# Minibinder design against ribosomal protein uS8

A tryptophan at the very end of the target chain was the most distinctive residue of the site, which also included a proline-containing hydrophobic loop and a lysine-bearing stretch. The target was uS8, a protein of the small ribosomal subunit. All structures and outcomes described here are model predictions, and none has been checked by experiment.

Target sequence: MVMTDPIADMLTRIRNANMVRHEKLEIPASKLKREIAEILKREGFIRDVEFVEDSKQGIIRVFLKYGQNNERVITGLKRISKPGLRVYAKSNEVPRVLNGLGIAIISTSQGVLTDKEARAKQAGGEVLAYVW

Starting binder sequence: SEEDRRIKAEFERLVEEVRGKSPEEAERYLLRAIEEYAREKGVSPLEAARQMYIMLAIYAGLDIEDPEDERIARQLLGAAQKLRDEAEEEERRQ

The binder laid its third helix across target residues I80, V87, P95, V97, Y130 and W132, while the following loop and fourth helix met target K82, G84 and L85. Every substitution was made in the binder, and each step was compared with the current lead, initially the starting design.

## The K82 loop and the edges of the site

Step 1 was R74A, in the fourth helix, where the arginine had hydrogen-bonded to the backbone of target G84 and rested against L85. Computed binding went down. Alanine only grazed L85 and had no side-chain donor for the hydrogen bond, so the arginine's reach probably helped secure this edge.

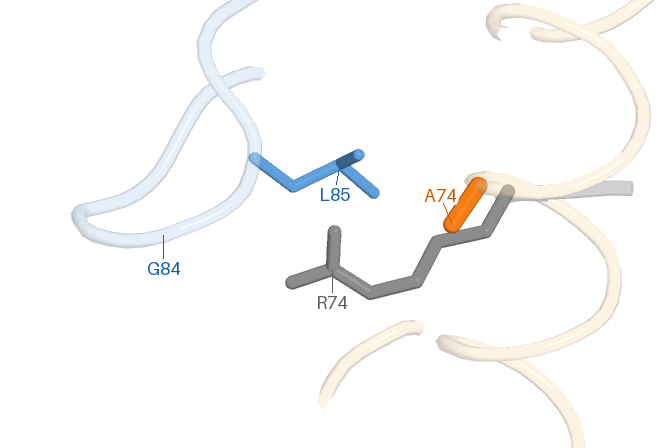
R74A beside target G84 and L85, with the old side chain gray, the new one orange and target residues blue, as in the other close-ups. Throughout, dashed lines are the polar contacts of just the one model drawn; the text goes by what most predictions agree on, which may be fewer bonds.

Step 2, I64E, changed the loop after the third helix. The isoleucine had lain against target K82 and formed a backbone hydrogen bond with it. The variant came out far behind in the prediction, with no reliable binding pose. Although glutamate might seem a natural partner for lysine, this position apparently needed a nonpolar side chain, perhaps to cover the lysine's hydrocarbon stem.

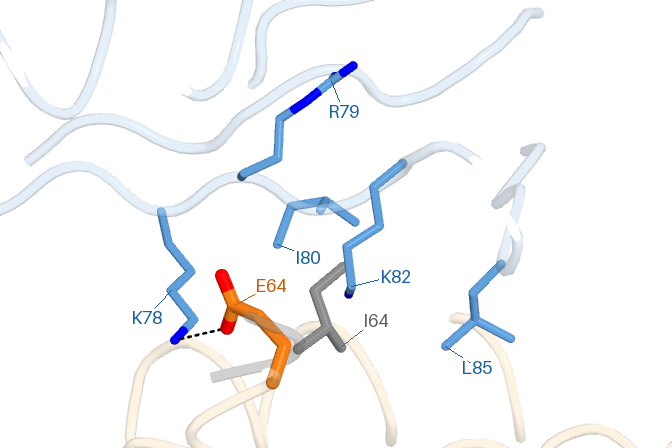
I64E with target K78, R79, I80, K82 and L85.

Step 3 combined E47K and Y59Q in the third helix. Binder E47 had touched the like-charged target E93, while Y59 had packed against target V97 and L98 and hydrogen-bonded to the L98 backbone. Computed binding fell sharply. The new lysine formed a salt bridge with E93 but sat near positively charged target K90. Glutamine kept both packing partners without the hydrogen bond, and the helix lost contacts with target P95, Y130 and W132. Removing the tyrosine was a plausible cause, but the two substitutions could not be separated.

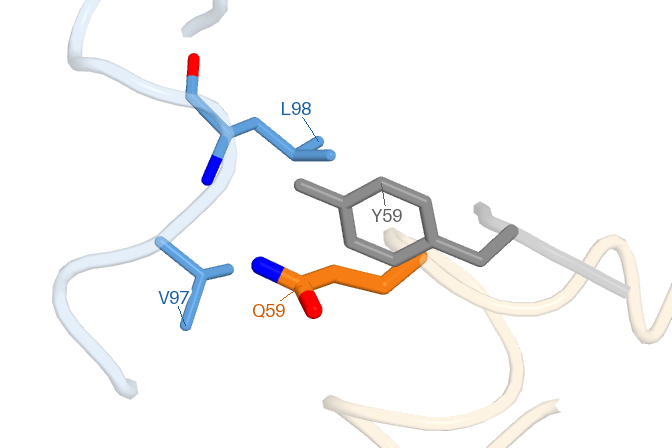
Y59Q with target V97 and L98.

In step 4, E70H replaced a fourth-helix glutamate that had packed against target K82 and formed a salt bridge with it. This design came out behind in the prediction. Histidine merely brushed target G84 and L85, and binder I64 lost its backbone hydrogen bond to K82. New contacts nearby apparently did not make up for the looser hold on that lysine.

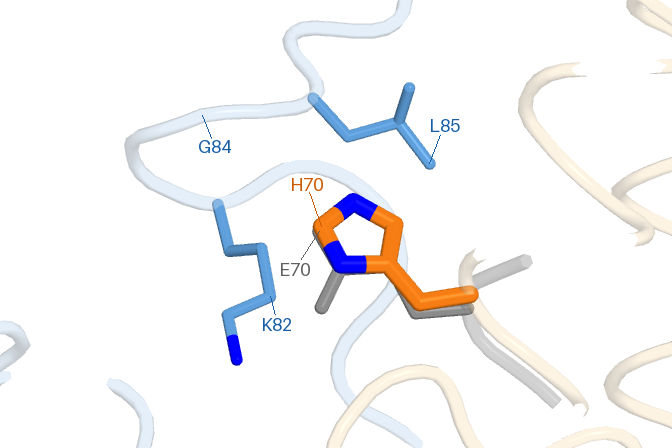
E70H with target K82, G84 and L85.

Step 5 exchanged the same K82-pairing glutamate for a larger ring, E70W. Computed binding again declined. Tryptophan also made little contact with target G84 and L85, and binder R74 let go of both. Binder E65 took up a salt bridge with K82, yet the two results together suggested that the negative charge served best at position 70.

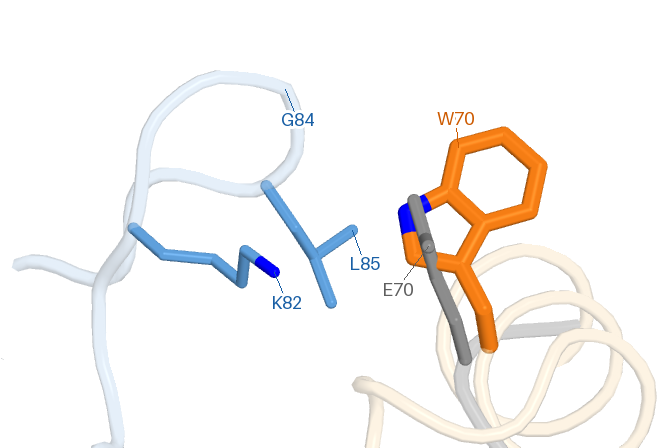
E70W with target K82, G84 and L85.

## The central helix and the surface around P95

Step 6 was R50Q. This third-helix arginine had formed a salt bridge with target E93 and a hydrogen bond to the backbone of Y88. The prediction was essentially unchanged. Glutamine lost both interactions and only skimmed target R86, V87 and Y88, and some hydrophobic packing along the helix also disappeared. New salt bridges, from binder E47 to target K90 and binder E65 to target R15, may have compensated. The arginine was retained.

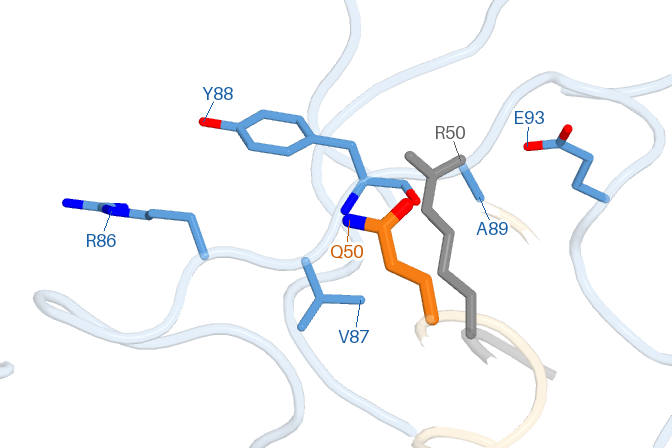
R50Q with target R86, V87, Y88, A89 and E93.

Step 7, I58V, shortened a third-helix side chain that had packed against target V97, Y130 and W132. It came out ahead in the prediction and became the current lead. Valine kept V97 and Y130 and touched L98 in place of W132, while binder I64 gained contact with target R79. Removing a single carbon may have let the helix settle more comfortably into a tight hydrophobic space.

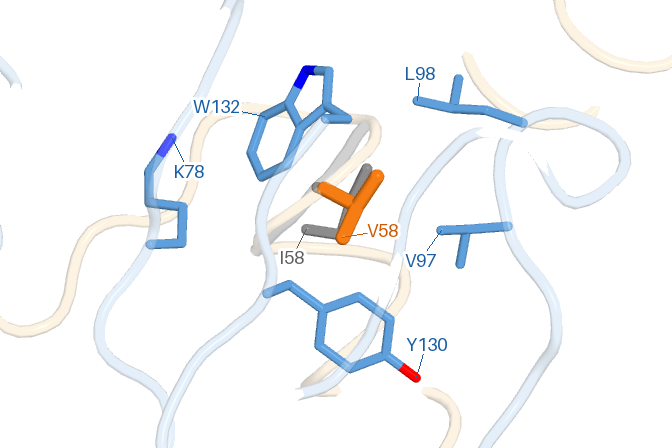
I58V with target K78, V97, L98, Y130 and W132.

In step 8, Y53R replaced a tyrosine on the same helix that had hydrogen-bonded to the backbone of target I80 and packed against I80 and V87. Computed binding held about level, and the current lead stayed in place. Arginine preserved the hydrogen bond without the packing, and binder G61 gained a backbone hydrogen bond to target K78. A long side chain able to donate to the I80 backbone seemed sufficient here.

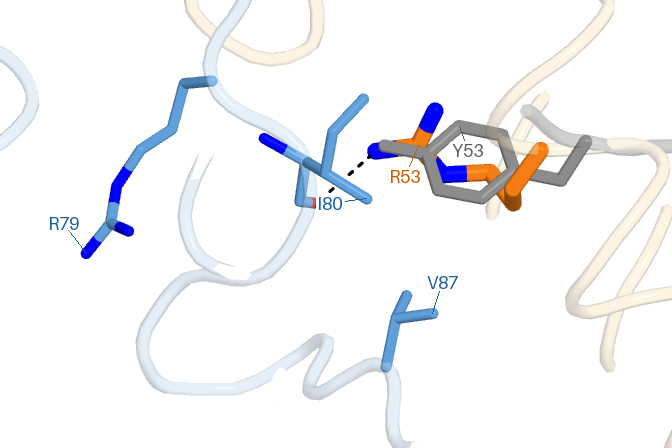
Y53R with target R79, I80 and V87.

Step 9 introduced V58K, where valine had been in contact with target V97, L98 and Y130. The design fell far behind in the prediction, and no dependable pose emerged. Lysine would have brought both extra length and a charge into a nonpolar patch, and either could have prevented the helix from seating.

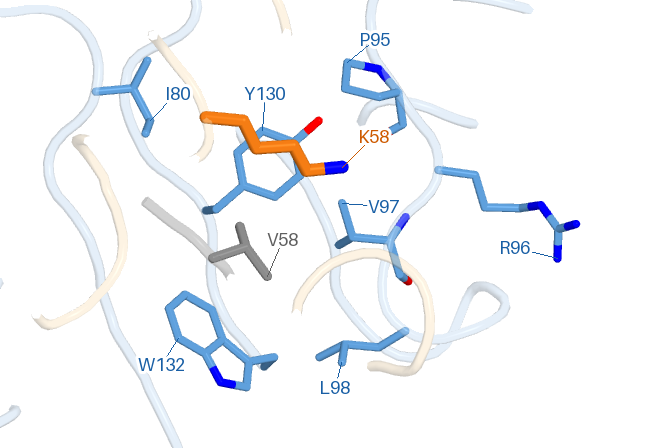
V58K laid onto the earlier design's pose, with target I80, P95, R96, V97, L98, Y130 and W132.

Step 10 was M55F, at a third-helix methionine whose packing partner had been target P95. Computed binding went up, and this design became the current lead, carrying I58V with it. Phenylalanine covered both P95 and V97. Binder R50 also gained packing against target V87, and binder A57 a backbone hydrogen bond to target K78. A flat, rigid ring probably matched the proline and its hydrophobic neighbour better than flexible methionine did.

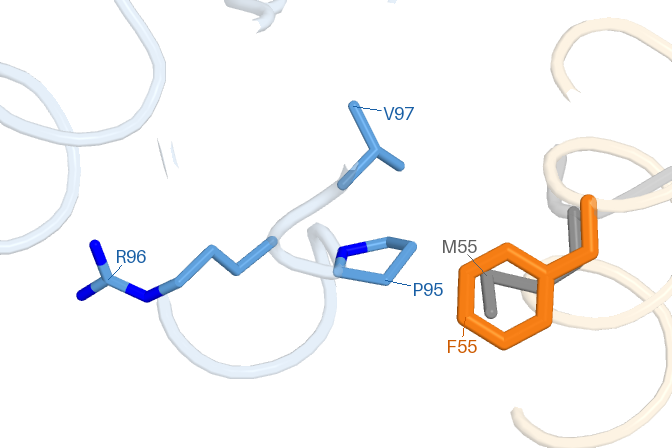
M55F with target P95, R96 and V97.

Step 11, I54A, trimmed the adjacent isoleucine, which by then touched target I80, P95 and Y130. Computed binding dropped steeply. Alanine still met P95 and Y130 but no longer reached I80, and binder R50 lost its packing against target V87. The smaller side chain likely left a gap in the hydrophobic centre of the interface.

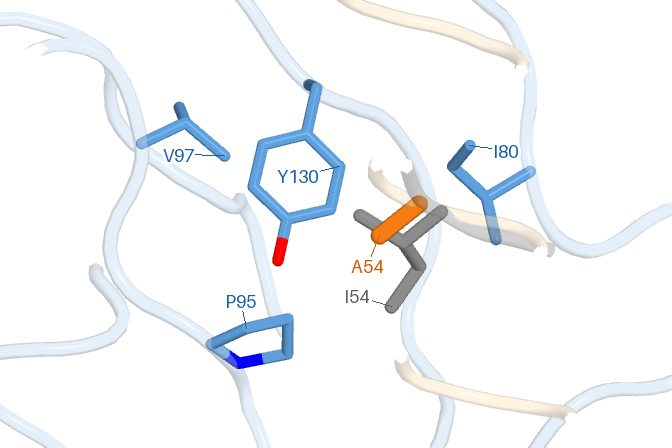
I54A with target I80, P95, V97 and Y130.

## The N99 rim and the pocket walls

Step 12 made E3T in the first helix, where glutamate had only fleeting contact with target N99. The variant came out behind in the prediction. Threonine had no consistent contact with the target, and so small a change at the interface did not explain the result.

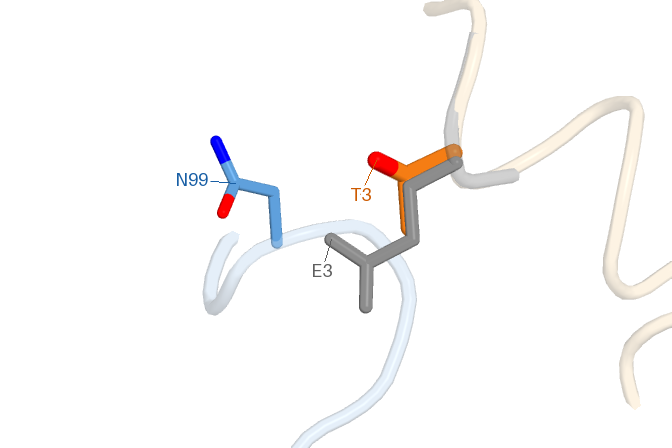
E3T near target N99.

In step 13, Q51Y put an aromatic ring in place of a third-helix glutamine that had rested on target P95. Computed binding went down by a wide margin. Tyrosine kept P95, added packing against target E93 and hydrogen-bonded to the backbone of N92, while binder R50 lost contact with target V87. The added contacts did not account for the decline, though accommodating the ring may have strained the helix's fit.

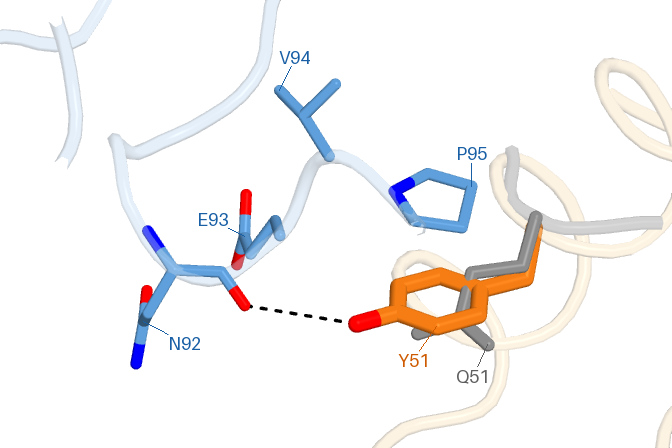
Q51Y with target N92, E93, V94 and P95.

Step 14 was A57W. The alanine had sat close to target K78, linked to it by a backbone hydrogen bond. This variant ended far behind in the prediction, and its position on the target was uncertain. Where the third helix approached so closely, there was probably no room for tryptophan.

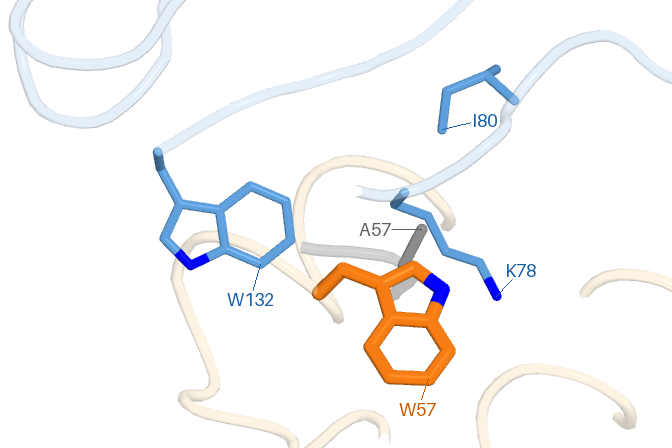
A57W with target K78, I80 and W132.

Step 15 paired E47Q with I64K. Binder E47 still lay against the like-charged target E93, while I64 now packed against target R79, I80, K82 and L85 and kept its backbone hydrogen bond to K82. Computed binding fell heavily, leaving no trustworthy pose. Neither substitution was tested alone. Lysine at 64 was the likelier cause, since it put a positive charge near R79 and K82, and glutamate at that position had also been poorly tolerated.

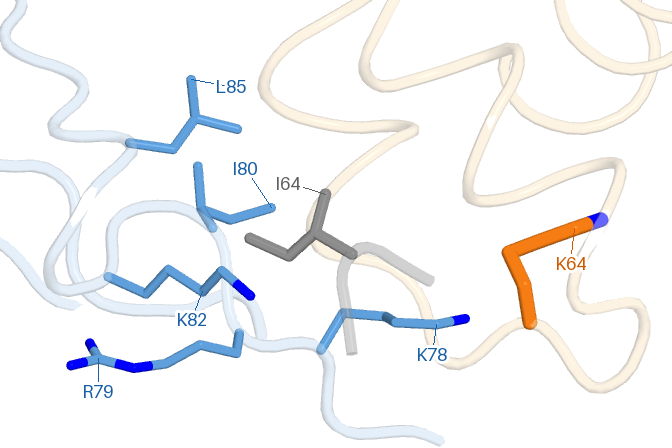
I64K laid onto the earlier design's pose, with target K78, R79, I80, K82 and L85.

Step 16, V58Y, enlarged the valine, which in the current lead touched target V97, Y130 and W132. The design came out well behind in the prediction and had no convincing pose. With valine preferred to isoleucine, and both lysine and tyrosine disruptive, the simplest reading was a pocket with room only for a compact nonpolar group.

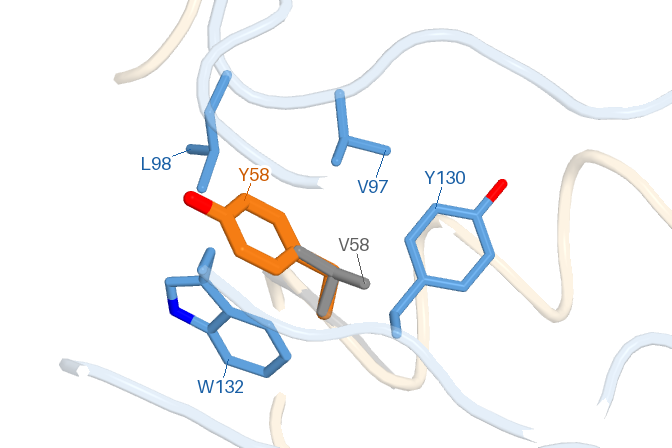
V58Y laid onto the earlier design's pose, with target V97, L98, Y130 and W132.

In step 17, Y59W replaced the tyrosine that had packed against target V97 and L98 and hydrogen-bonded to the L98 backbone. Computed binding decreased sharply. Tryptophan kept the L98 packing, lost V97 and bonded to the backbone of target R96 instead. Binder D4 also lost contact with L98. Both replacements at position 59 gave up the L98 hydrogen bond, suggesting that tyrosine's particular reach and hydroxyl helped position the binder.

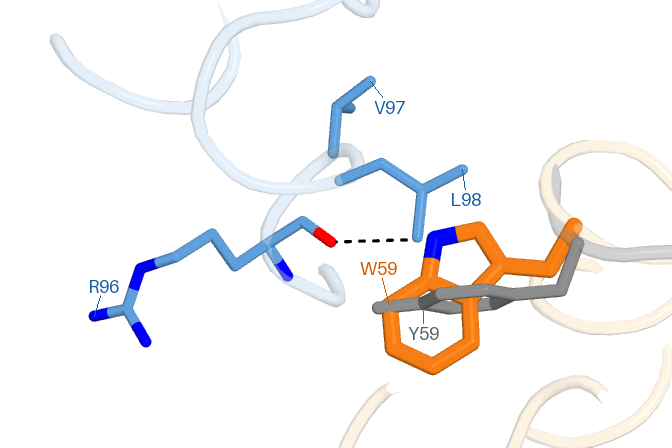
Y59W with target R96, V97 and L98, the old binder laid onto the new pose.

## Around Y88 and L85

Step 18 combined R50K and A80G. Binder R50 had packed against target V87, hydrogen-bonded to the Y88 backbone and formed a salt bridge with E93. Binder A80, in the fourth helix, had no regular contact with the target. The pair came out ahead in the prediction and became the current lead. Lysine kept both polar interactions but gave up the V87 packing, and glycine likewise stayed clear of the target. These contacts did not explain the gain, and neither substitution could be credited separately.

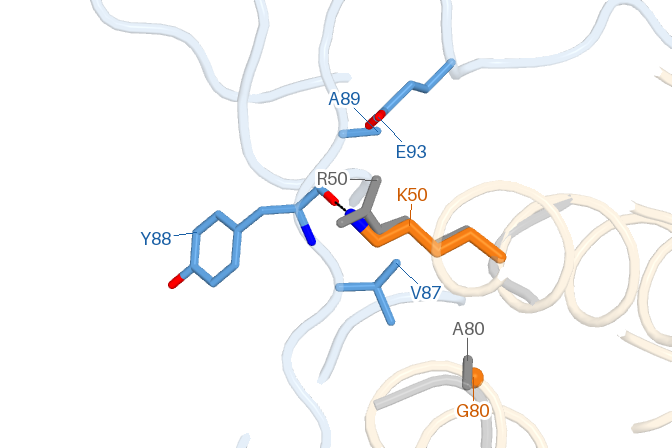
The R50K and A80G variant, with target V87, Y88, A89 and E93.

Step 19 was L77I, at a fourth-helix leucine that had packed against target L85. Computed binding stayed about the same, and leucine was kept. Isoleucine made only light contact with L85. Binder K50 gained packing against target V87 but lost its salt bridge with E93, and binder E70 lost its packing against target K82. This peripheral position seemed to tolerate a modest change in hydrophobic shape.

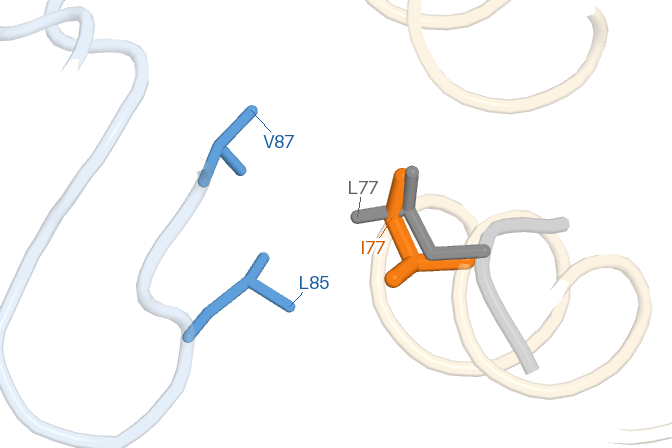
L77I with target L85 and V87.

## The whole interface

The best design overall came from step 18 and carried R50K, M55F, I58V and A80G. It came out far ahead of the starting design in the prediction, with a confidently modelled interface.

Final binder sequence: SEEDRRIKAEFERLVEEVRGKSPEEAERYLLRAIEEYAREKGVSPLEAAKQMYIFLAVYAGLDIEDPEDERIARQLLGAGQKLRDEAEEEERRQ

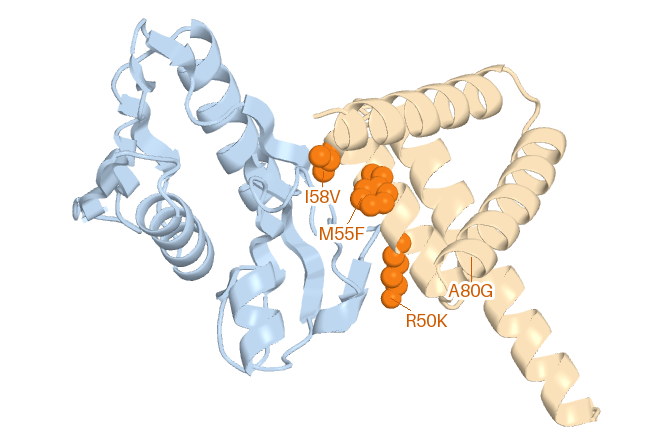
The final complex, with the target pale blue, the binder pale orange and side chains that differ from the start shown as orange spheres.

The predictions favored a helix whose hydrophobic side chains were sized closely to the target surface. Binder position 54 needed the bulk of isoleucine to span target I80, P95 and Y130, while 55 benefited from phenylalanine over P95 and V97. Position 58 did best with compact valine against target V97, Y130 and W132, and 57 with alanine beside K78. Tyrosine at 59 supplied both packing and a hydrogen bond to the target's L98 backbone.

Around target K82, the predictions favored nonpolar isoleucine at binder position 64 and glutamate at 70, with arginine at 74 reaching the G84 backbone. There was more freedom at binder 50, 53 and 77. The best design used lysine at 50 for the target's Y88 backbone and E93, a hydrogen-bond donor at 53 for the I80 backbone, and leucine at 77 against L85.

The changes to avoid, by these predictions, were charges at binder 58 or 64, large rings at 51, 57, 58 or 70, replacing the tyrosine at 59, and shrinking 54 or 74 to alanine. Glutamate at 3 was also preferred to threonine, for no evident reason. Throughout, an added contact did not guarantee stronger predicted binding, and the fit of the central helix appeared to matter more.